The target is a response regulatory domain-containing protein from Corallococcus.

Target sequence: MHGKILLLDSKPPVRGATARHLTAAGFTVLTARTDAQARSLLDTNLFDAVLIDHPFGRPGMEEGLRFARDLRLQDSHVPILLMTALPLDEVRHSAWSSGITKLLPKPQLMPVLILHLSALIPAAANEDQPQPIPMR

Starting binder: SGLSREEIEELLDEVEKDLELVQKMGKKEAKKFLRRIFKKVKKRAPDLSDDQEFVWFDDDDDDDDDDN

This is the structural model for those sequences.
């Protein structure tokens, strides 16, 4: 098992390969379609990373940034990745100030996403270290 | 076995720059460029799964790539 991922995908999963590919790569993936569902999952689970994929331009991006800010109030260290179709130069400062760990462009290649997750999730979450990495 | 963490980070930085260029392309050109990026990644990180047919266009597209 490579880690436990919260996937916040606020559009119907018509591109639903993300969860399937991450699962095939060995991650445990819990999917939420709304911020409320994601918060409920965070209340009952520990995640090694959070992946936010809000669609539809600026409004979706702002919703994802708000969710990330709220999550950082509760967990200052968990990797938060945000994927966006907006030009990265336009959103990089807002993402950084919202506590986003990695801002990723769309379209995105699944092997590249998997590499990002593997690089950001501590080795202890991958069962290679005796001491767990703080997720809270 | 495989890349060091530093080599992975360098690959990812290079790929991120390439993907930012893809964001500015039309869909046909973007698909061709994405295939080239995938080949580069596989060449440098051959342990990656060959499992592909990634849905790398999301719901911002109209429905022309909306197969399963």
């Amino acid at each position: 098992m490579h880690g436990k991922i919260l996937l916040l995908d606020s559009k119907p999963p018509v591109r639903g390969a993300t969860a399937r590919h991450l699962t095939a790569a060995g991650f445990t993936v819990l999917t939420a379609r709304t911020d409320a569902q994601a918060r409920s999952l965070l209340d009952t689970n520990l995640f090694d990373a959070v992946l936010i994929d809000h669609p539809f331009g600026r409004p979706g991006m702002e919703e994802g940034l708000r969710f990330a800010r709220d999550l950082r109030l509760q967990d200052s260290h968990v990797p938060i990745l945000l994927m966006t179709a907006l030009p990265l130069d336009e959103v990089r400062h807002s993402a950084w100030s919202s506590g986003i760990t990695k801002l990723l462009p769309k379209p995105q290649l699944m092997p590249v996403l998997i590499l990002h997750l593997s690089a950001l999730i501590p080795a202890a979450a991958n069962e290679d270290q005796p001491q767990p990495i703080p997720m809270r | 076995s495989g890349l060091s963490r530093e080599e992975i980070e360098e690959l990812l930085d290079e790929v991120e720059k390439d993907l930012e260029l893809v964001q500015k392309m039309g869909k046909k050109e973007a698909k061709k460029f994405l295939r080239r990026i995938f080949k580069k990644v596989k060449k440098r990180a051959p342990d990656l799964s060959d499992d592909q047919e990634f849905v790398w266009f999301d719901d911002d597209d109209d429905d022309d790539d909306d197969d399963n």

All structures here, and all verdicts on whether a change strengthens, weakens or preserves binding, are computed rather than measured.

## Round 1

What do the binder changes V22L, Q23M and V55W do? V22 touches target P107, Q23 hydrogen-bonds to the target backbone at T84, A85, L86 and K106, and V55 grazes target A17.

Prediction: Predicted binding is much weaker, so the starting design remains the running best. No reliable complex emerges. Methionine cannot reproduce glutamine's hydrogen bonds, which may contribute.

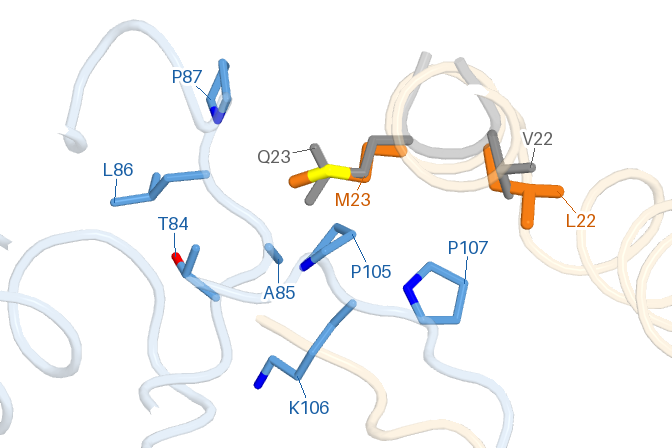
Q23M and V22L near target T84, K106 and P107, with old side chains gray, new ones orange and target residues blue. In every panel, a dashed line is a polar contact in that particular model; the text goes by what most predictions agree on, which may be fewer bonds.

## Round 2

How do F38I, D58M and D67P fare? F38 lies against target L109 and P111, D58 meets target K106, and D67 has no lasting contact.

Prediction: The predicted effect is negative, and the changes are dropped. M58 moves to target P107, while the smaller I38 keeps only target L109, possibly loosening the hydrophobic fit.

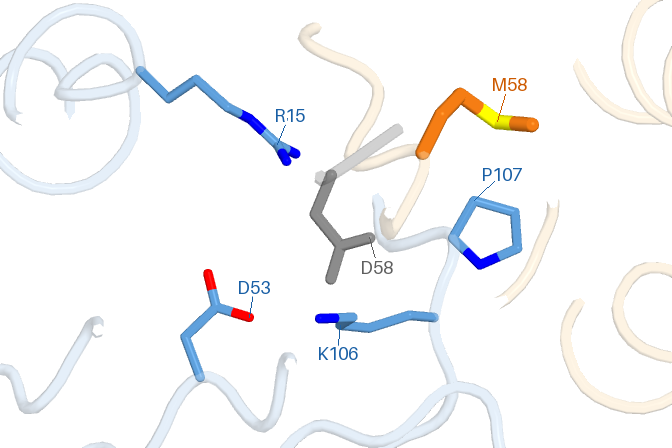
D58M with target K106 and P107.

## Round 3

What follows from E20P, L34R and F54Y? E20 forms a salt bridge with target R92, L34 covers target P107 and L109, and F54 meets target H21 and M110.

Prediction: The set is computed to be highly unfavorable and is discarded. Binder P20 and Y54 lose contact, and R34 retains only target L109. Proline probably distorts the binder's first helix.

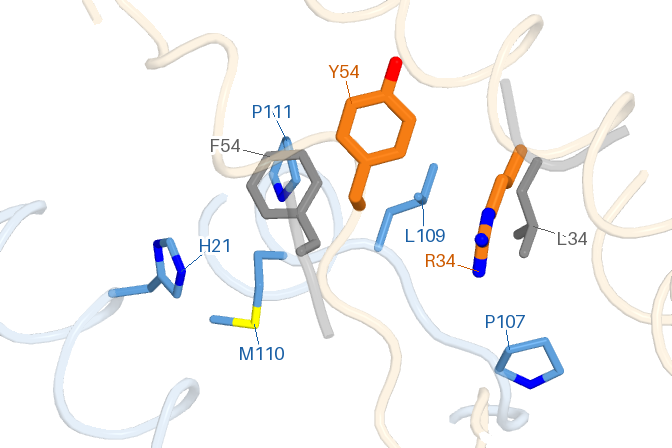
F54Y and L34R with target H21, L109 and M110.

## Round 4

What about L34P, I37M, E53L and F54Q? L34 and I37 share target L109, F54 touches target H21 and M110, and E53 has no steady partner.

Prediction: This is expected to be a much weaker binder, and the running best stands. It finds no dependable placement, perhaps because proline breaks the second helix.

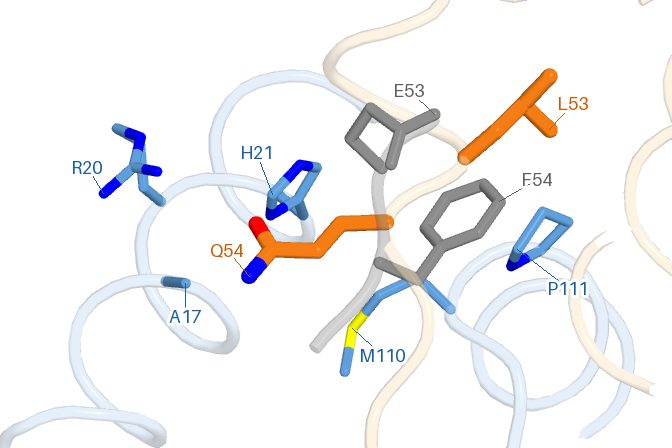
F54Q and E53L with target H21 and M110.

## Round 5

Do the loop changes F54Y, D58N, D60E and D65E matter? F54 contacts target H21 and M110, and D58 target K106; the others lack stable contacts.

Prediction: Predicted binding is about the same, so nothing is adopted. Y54 moves to target L109 and N58 brushes target K11, suggesting the original contacts are replaceable.

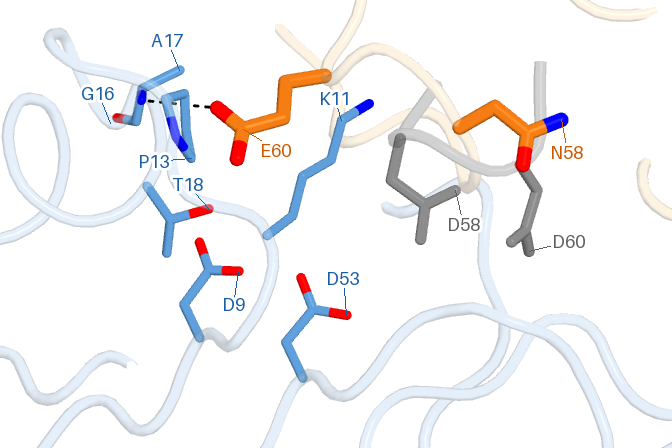
D58N and D60E with target D9 and K11.

## Round 6

What comes of L19M, F38Y and V55K? L19, in the first helix, touches target P105, F38 covers target L109 and P111, and V55 skims target A17.

Prediction: Predicted binding is stronger, and this becomes the running best. The binder shifts: M19 reaches target Q108 and L109, Y38 rests on target P111, and K55 meets target H21. Flexible methionine may fit this target loop better, though no change is tested alone.

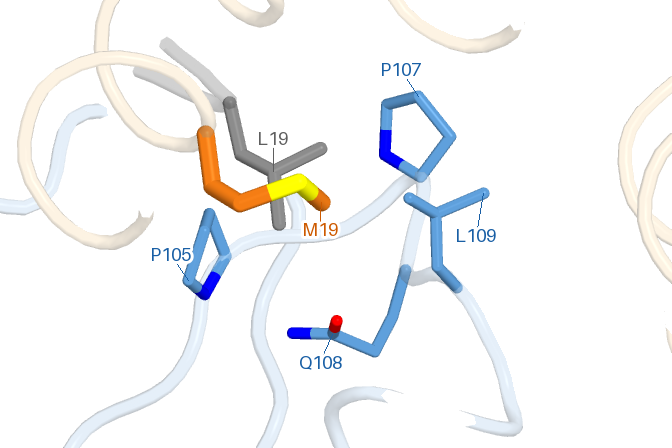
L19M with target P105, Q108 and L109.

## Round 7

How does the binder respond to I8Y, L12W, Q52W and D60L? I8 and L12 share target L115, Q52 touches target H21, and D60 is unengaged.

Prediction: The predicted effect is strongly negative, and none is kept. No credible complex forms; bulky rings may crowd the first helix's contact face.

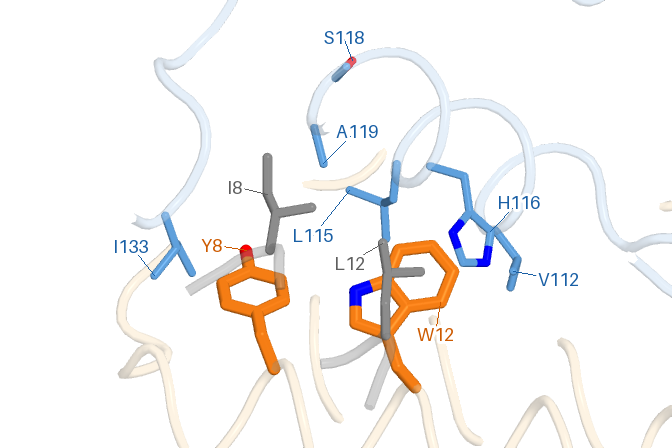
L12W and I8Y with target L115 and H116.

## Round 8

What happens with S1W, Q52S and W56Y? S1 grazes target L115, Q52 meets target H21, and W56 leans on target L109.

Prediction: Predicted binding is far weaker, leaving the running best in place. W1 reaches target H2, F27, I114 and S118, Y56 touches target Q108 and L109, and S52 loses contact. The added contacts make so large a decline hard to explain.

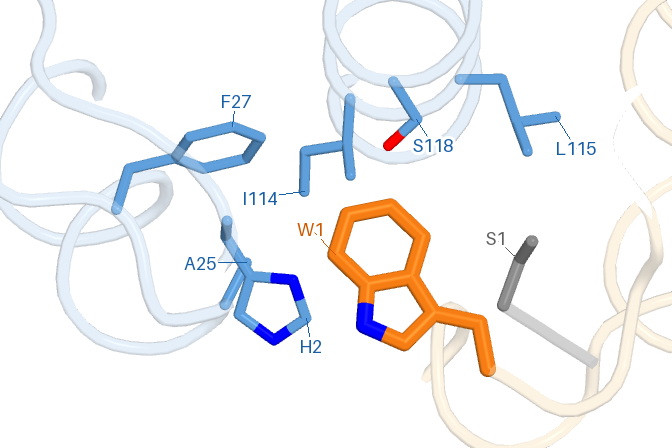
S1W with target H2, F27, I114 and S118.

## Round 9

Where do E16L, Q23V, L34M and D60M lead? E16 pairs with target K102, Q23 bonds to the target backbone, L34 covers target P107 and L109, and D60 is unengaged.

Prediction: They are computed to be very unfavorable and are dropped. The binder's placement is uncertain. Valine's inability to make side-chain hydrogen bonds is one plausible cause.

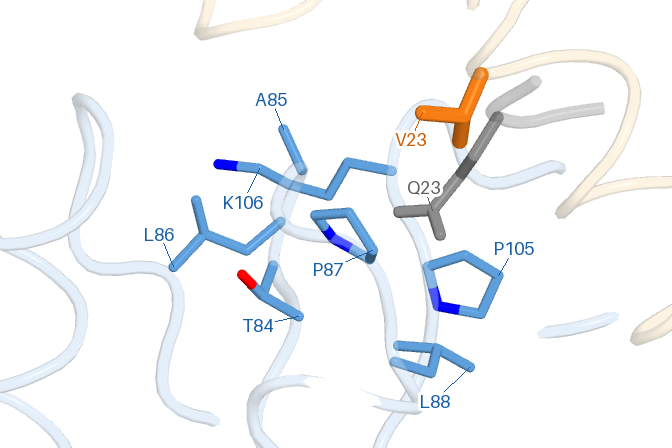
Q23V with target T84, A85, L86 and K106.

## Round 10

What do R5V, V15Q and V22I do to the first helix's grip? R5 hydrogen-bonds to the backbone of target A119, while V15 and V22 touch target V112 and P107, respectively.

Prediction: A much weaker binder is expected, so the running best holds. No trustworthy complex results. Losing arginine's hydrogen bond, or placing polar glutamine against a hydrophobic patch, could be responsible.

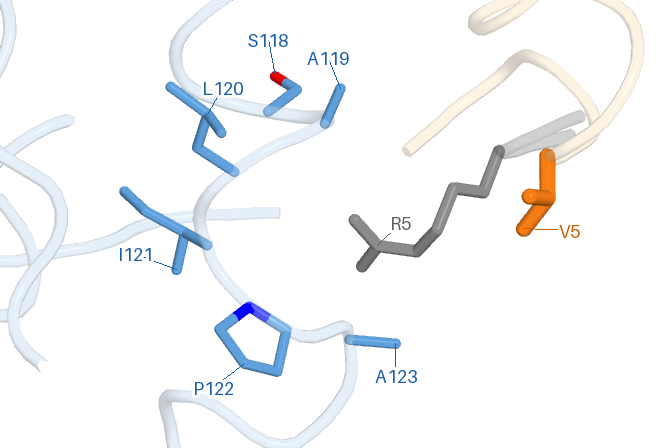
R5V with target S118, A119 and L120.

## Round 11

How do D47Y, F54Y, W56I and D59G play out? Of these binder loop residues, only W56 now has a steady contact, with target L109.

Prediction: The predicted effect is positive, and all four join the running best. The binder repositions. Y54 lies against target A17, H21 and M110, I56 meets target M83, Q108 and M110, and Y47 grazes target L115. Backbone hydrogen bonds link Y54 to target M110 and I56 to target Q108. Isoleucine favors an extended backbone and may help this pairing; F54Y brings no gain in earlier combinations, so context seems to matter.

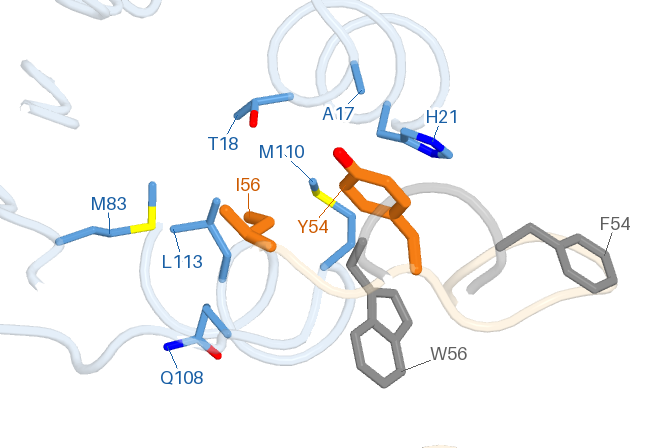
W56I and F54Y with target H21, M83, Q108 and M110, the old binder overlaid on the new pose.

## Round 12

What about L12Y, I37V, G59P and D63L? L12 sits against target L115 and H116, and I37 against target L109; the others have no steady partners.

Prediction: Predicted binding is much weaker, and the set is discarded. No reliable arrangement appears. As in round 7, an aromatic ring may be too large for binder position 12.

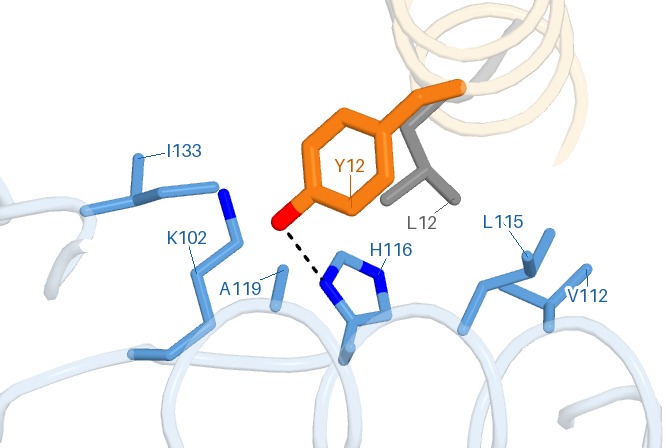
L12Y with target V112, L115 and H116.

## Round 13

What results from E16N, Q23M and A30T? E16 now only brushes target K102, Q23 holds the target backbone, and A30 lacks lasting contact.

Prediction: The predicted effect is strongly negative, so none carries forward. In a shifted complex, N16 hydrogen-bonds to target H116 and T30 skims target P107. M23 nestles against target A85, L88 and P105, apparently a poor substitute for glutamine's hydrogen bonds.

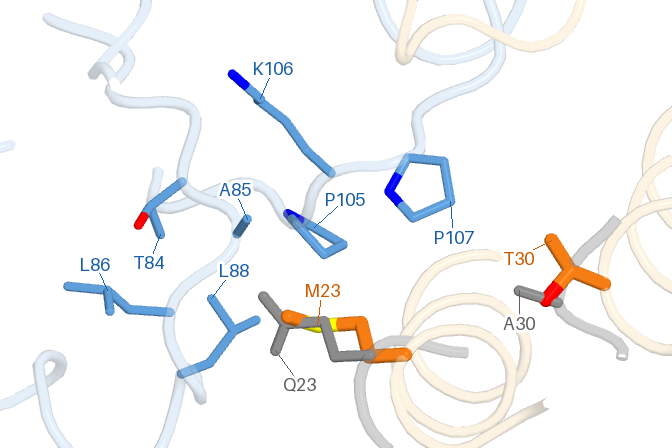
Q23M and A30T with target A85, L88, P105 and P107.

## Round 14

How do E20D, S49G and D63H fare? Only E20 engages the target, touching its L88 and pairing with its R92 near the like-charged D89.

Prediction: Predicted binding is essentially unchanged, and the running best stays. The shorter D20 just reaches target L88 and P105. Reduced repulsion may offset the lost salt bridge.

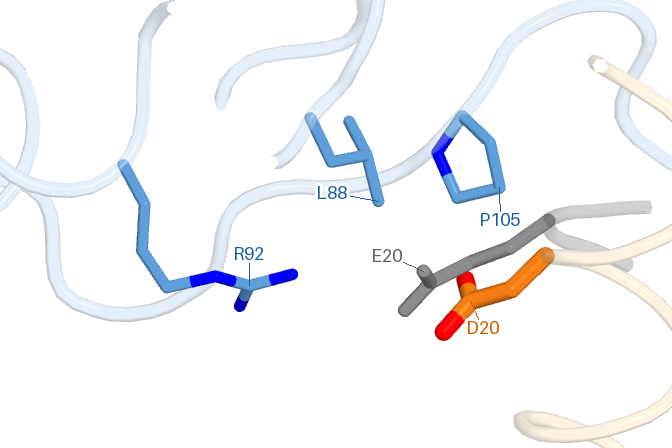
E20D with target L88, R92 and P105.

## Round 15

What do Q23R, D60Q and D62I bring? Q23 bonds to the backbone of target T84, A85, L86 and K106; neither aspartate has a stable contact.

Prediction: The set is computed to be unfavorable and is dropped. The binder shifts, and Q60 grazes target K11. R23 keeps the bonds except that to target T84, which may explain a milder decline than in rounds with methionine or valine here.

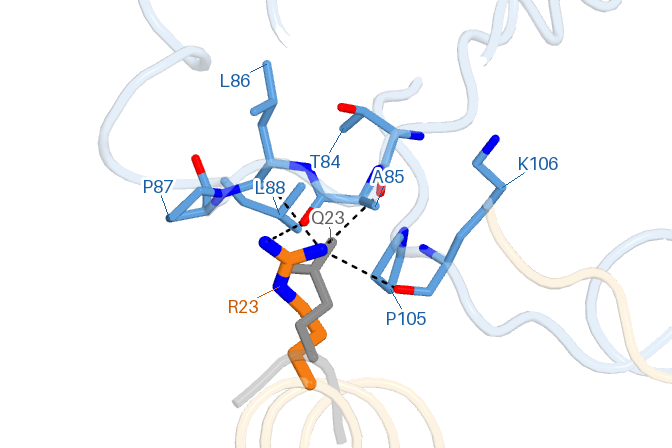
Q23R with target T84, A85, L86 and K106.

## Round 16

What follows from R5A, I8M and L34E? R5 bonds to target A119, I8 touches target L115, and L34 covers target P107 and L109.

Prediction: This is expected to be a far weaker binder and is not kept. The binder moves, A5 loses contact, M8 adds target A119, and E34 retains only target L109. The missing hydrogen bond and a charge against hydrophobic surface are likely costs.

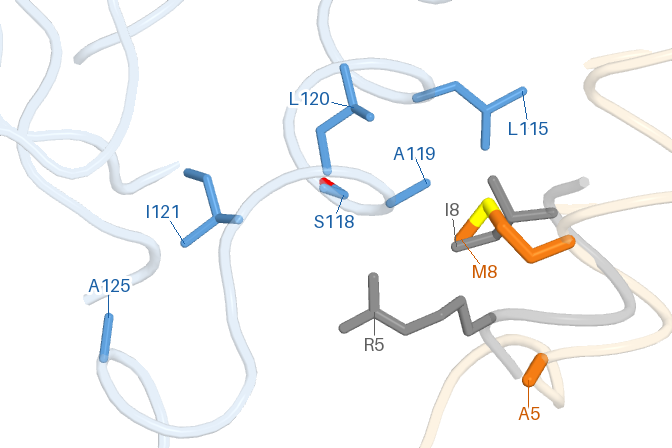
R5A and I8M with target L115 and A119.

## Which design is best overall?

The round 11 design, carrying L19M, F38Y, D47Y, F54Y, V55K, W56I and D59G, has a confidently modelled interface and stronger predicted binding than the start.

Final binder: SGLSREEIEELLDEVEKDMELVQKMGKKEAKKFLRRIYKKVKKRAPYLSDDQEYKIFDGDDDDDDDDN

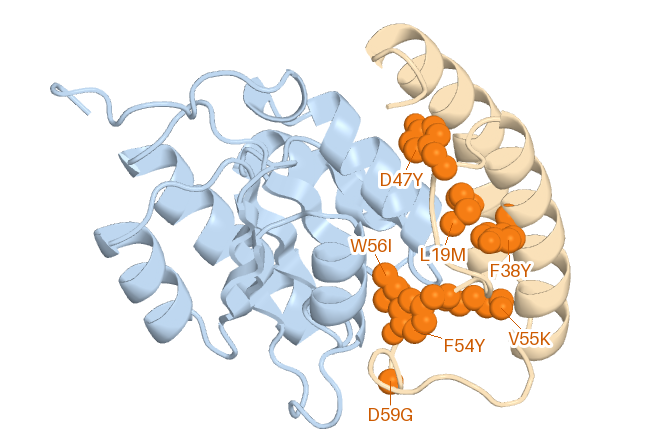
The final complex, with the target pale blue, the binder pale orange and side chains that differ from the start as orange spheres.

## What does this target want from a binder?

Since changes always come in groups, individual preferences are inferences. The predictions favor hydrogen-bond donors facing the target backbone: glutamine at binder position 23 and arginine at 5.

They also favor aliphatic binder residues I8 and L12 against target L115, and M19, V22, L34, I37 and aromatic Y38 over the target stretch from P107 to P111. In the binder's loop, they favor Y54 together with I56, pairing backbones with target M110 and Q108. Binder position 20 tolerates either acidic residue.

The predictions argue against replacing binder Q23 or R5, putting proline in the helices, placing large rings at binder positions 8 and 12, or introducing charge at 34.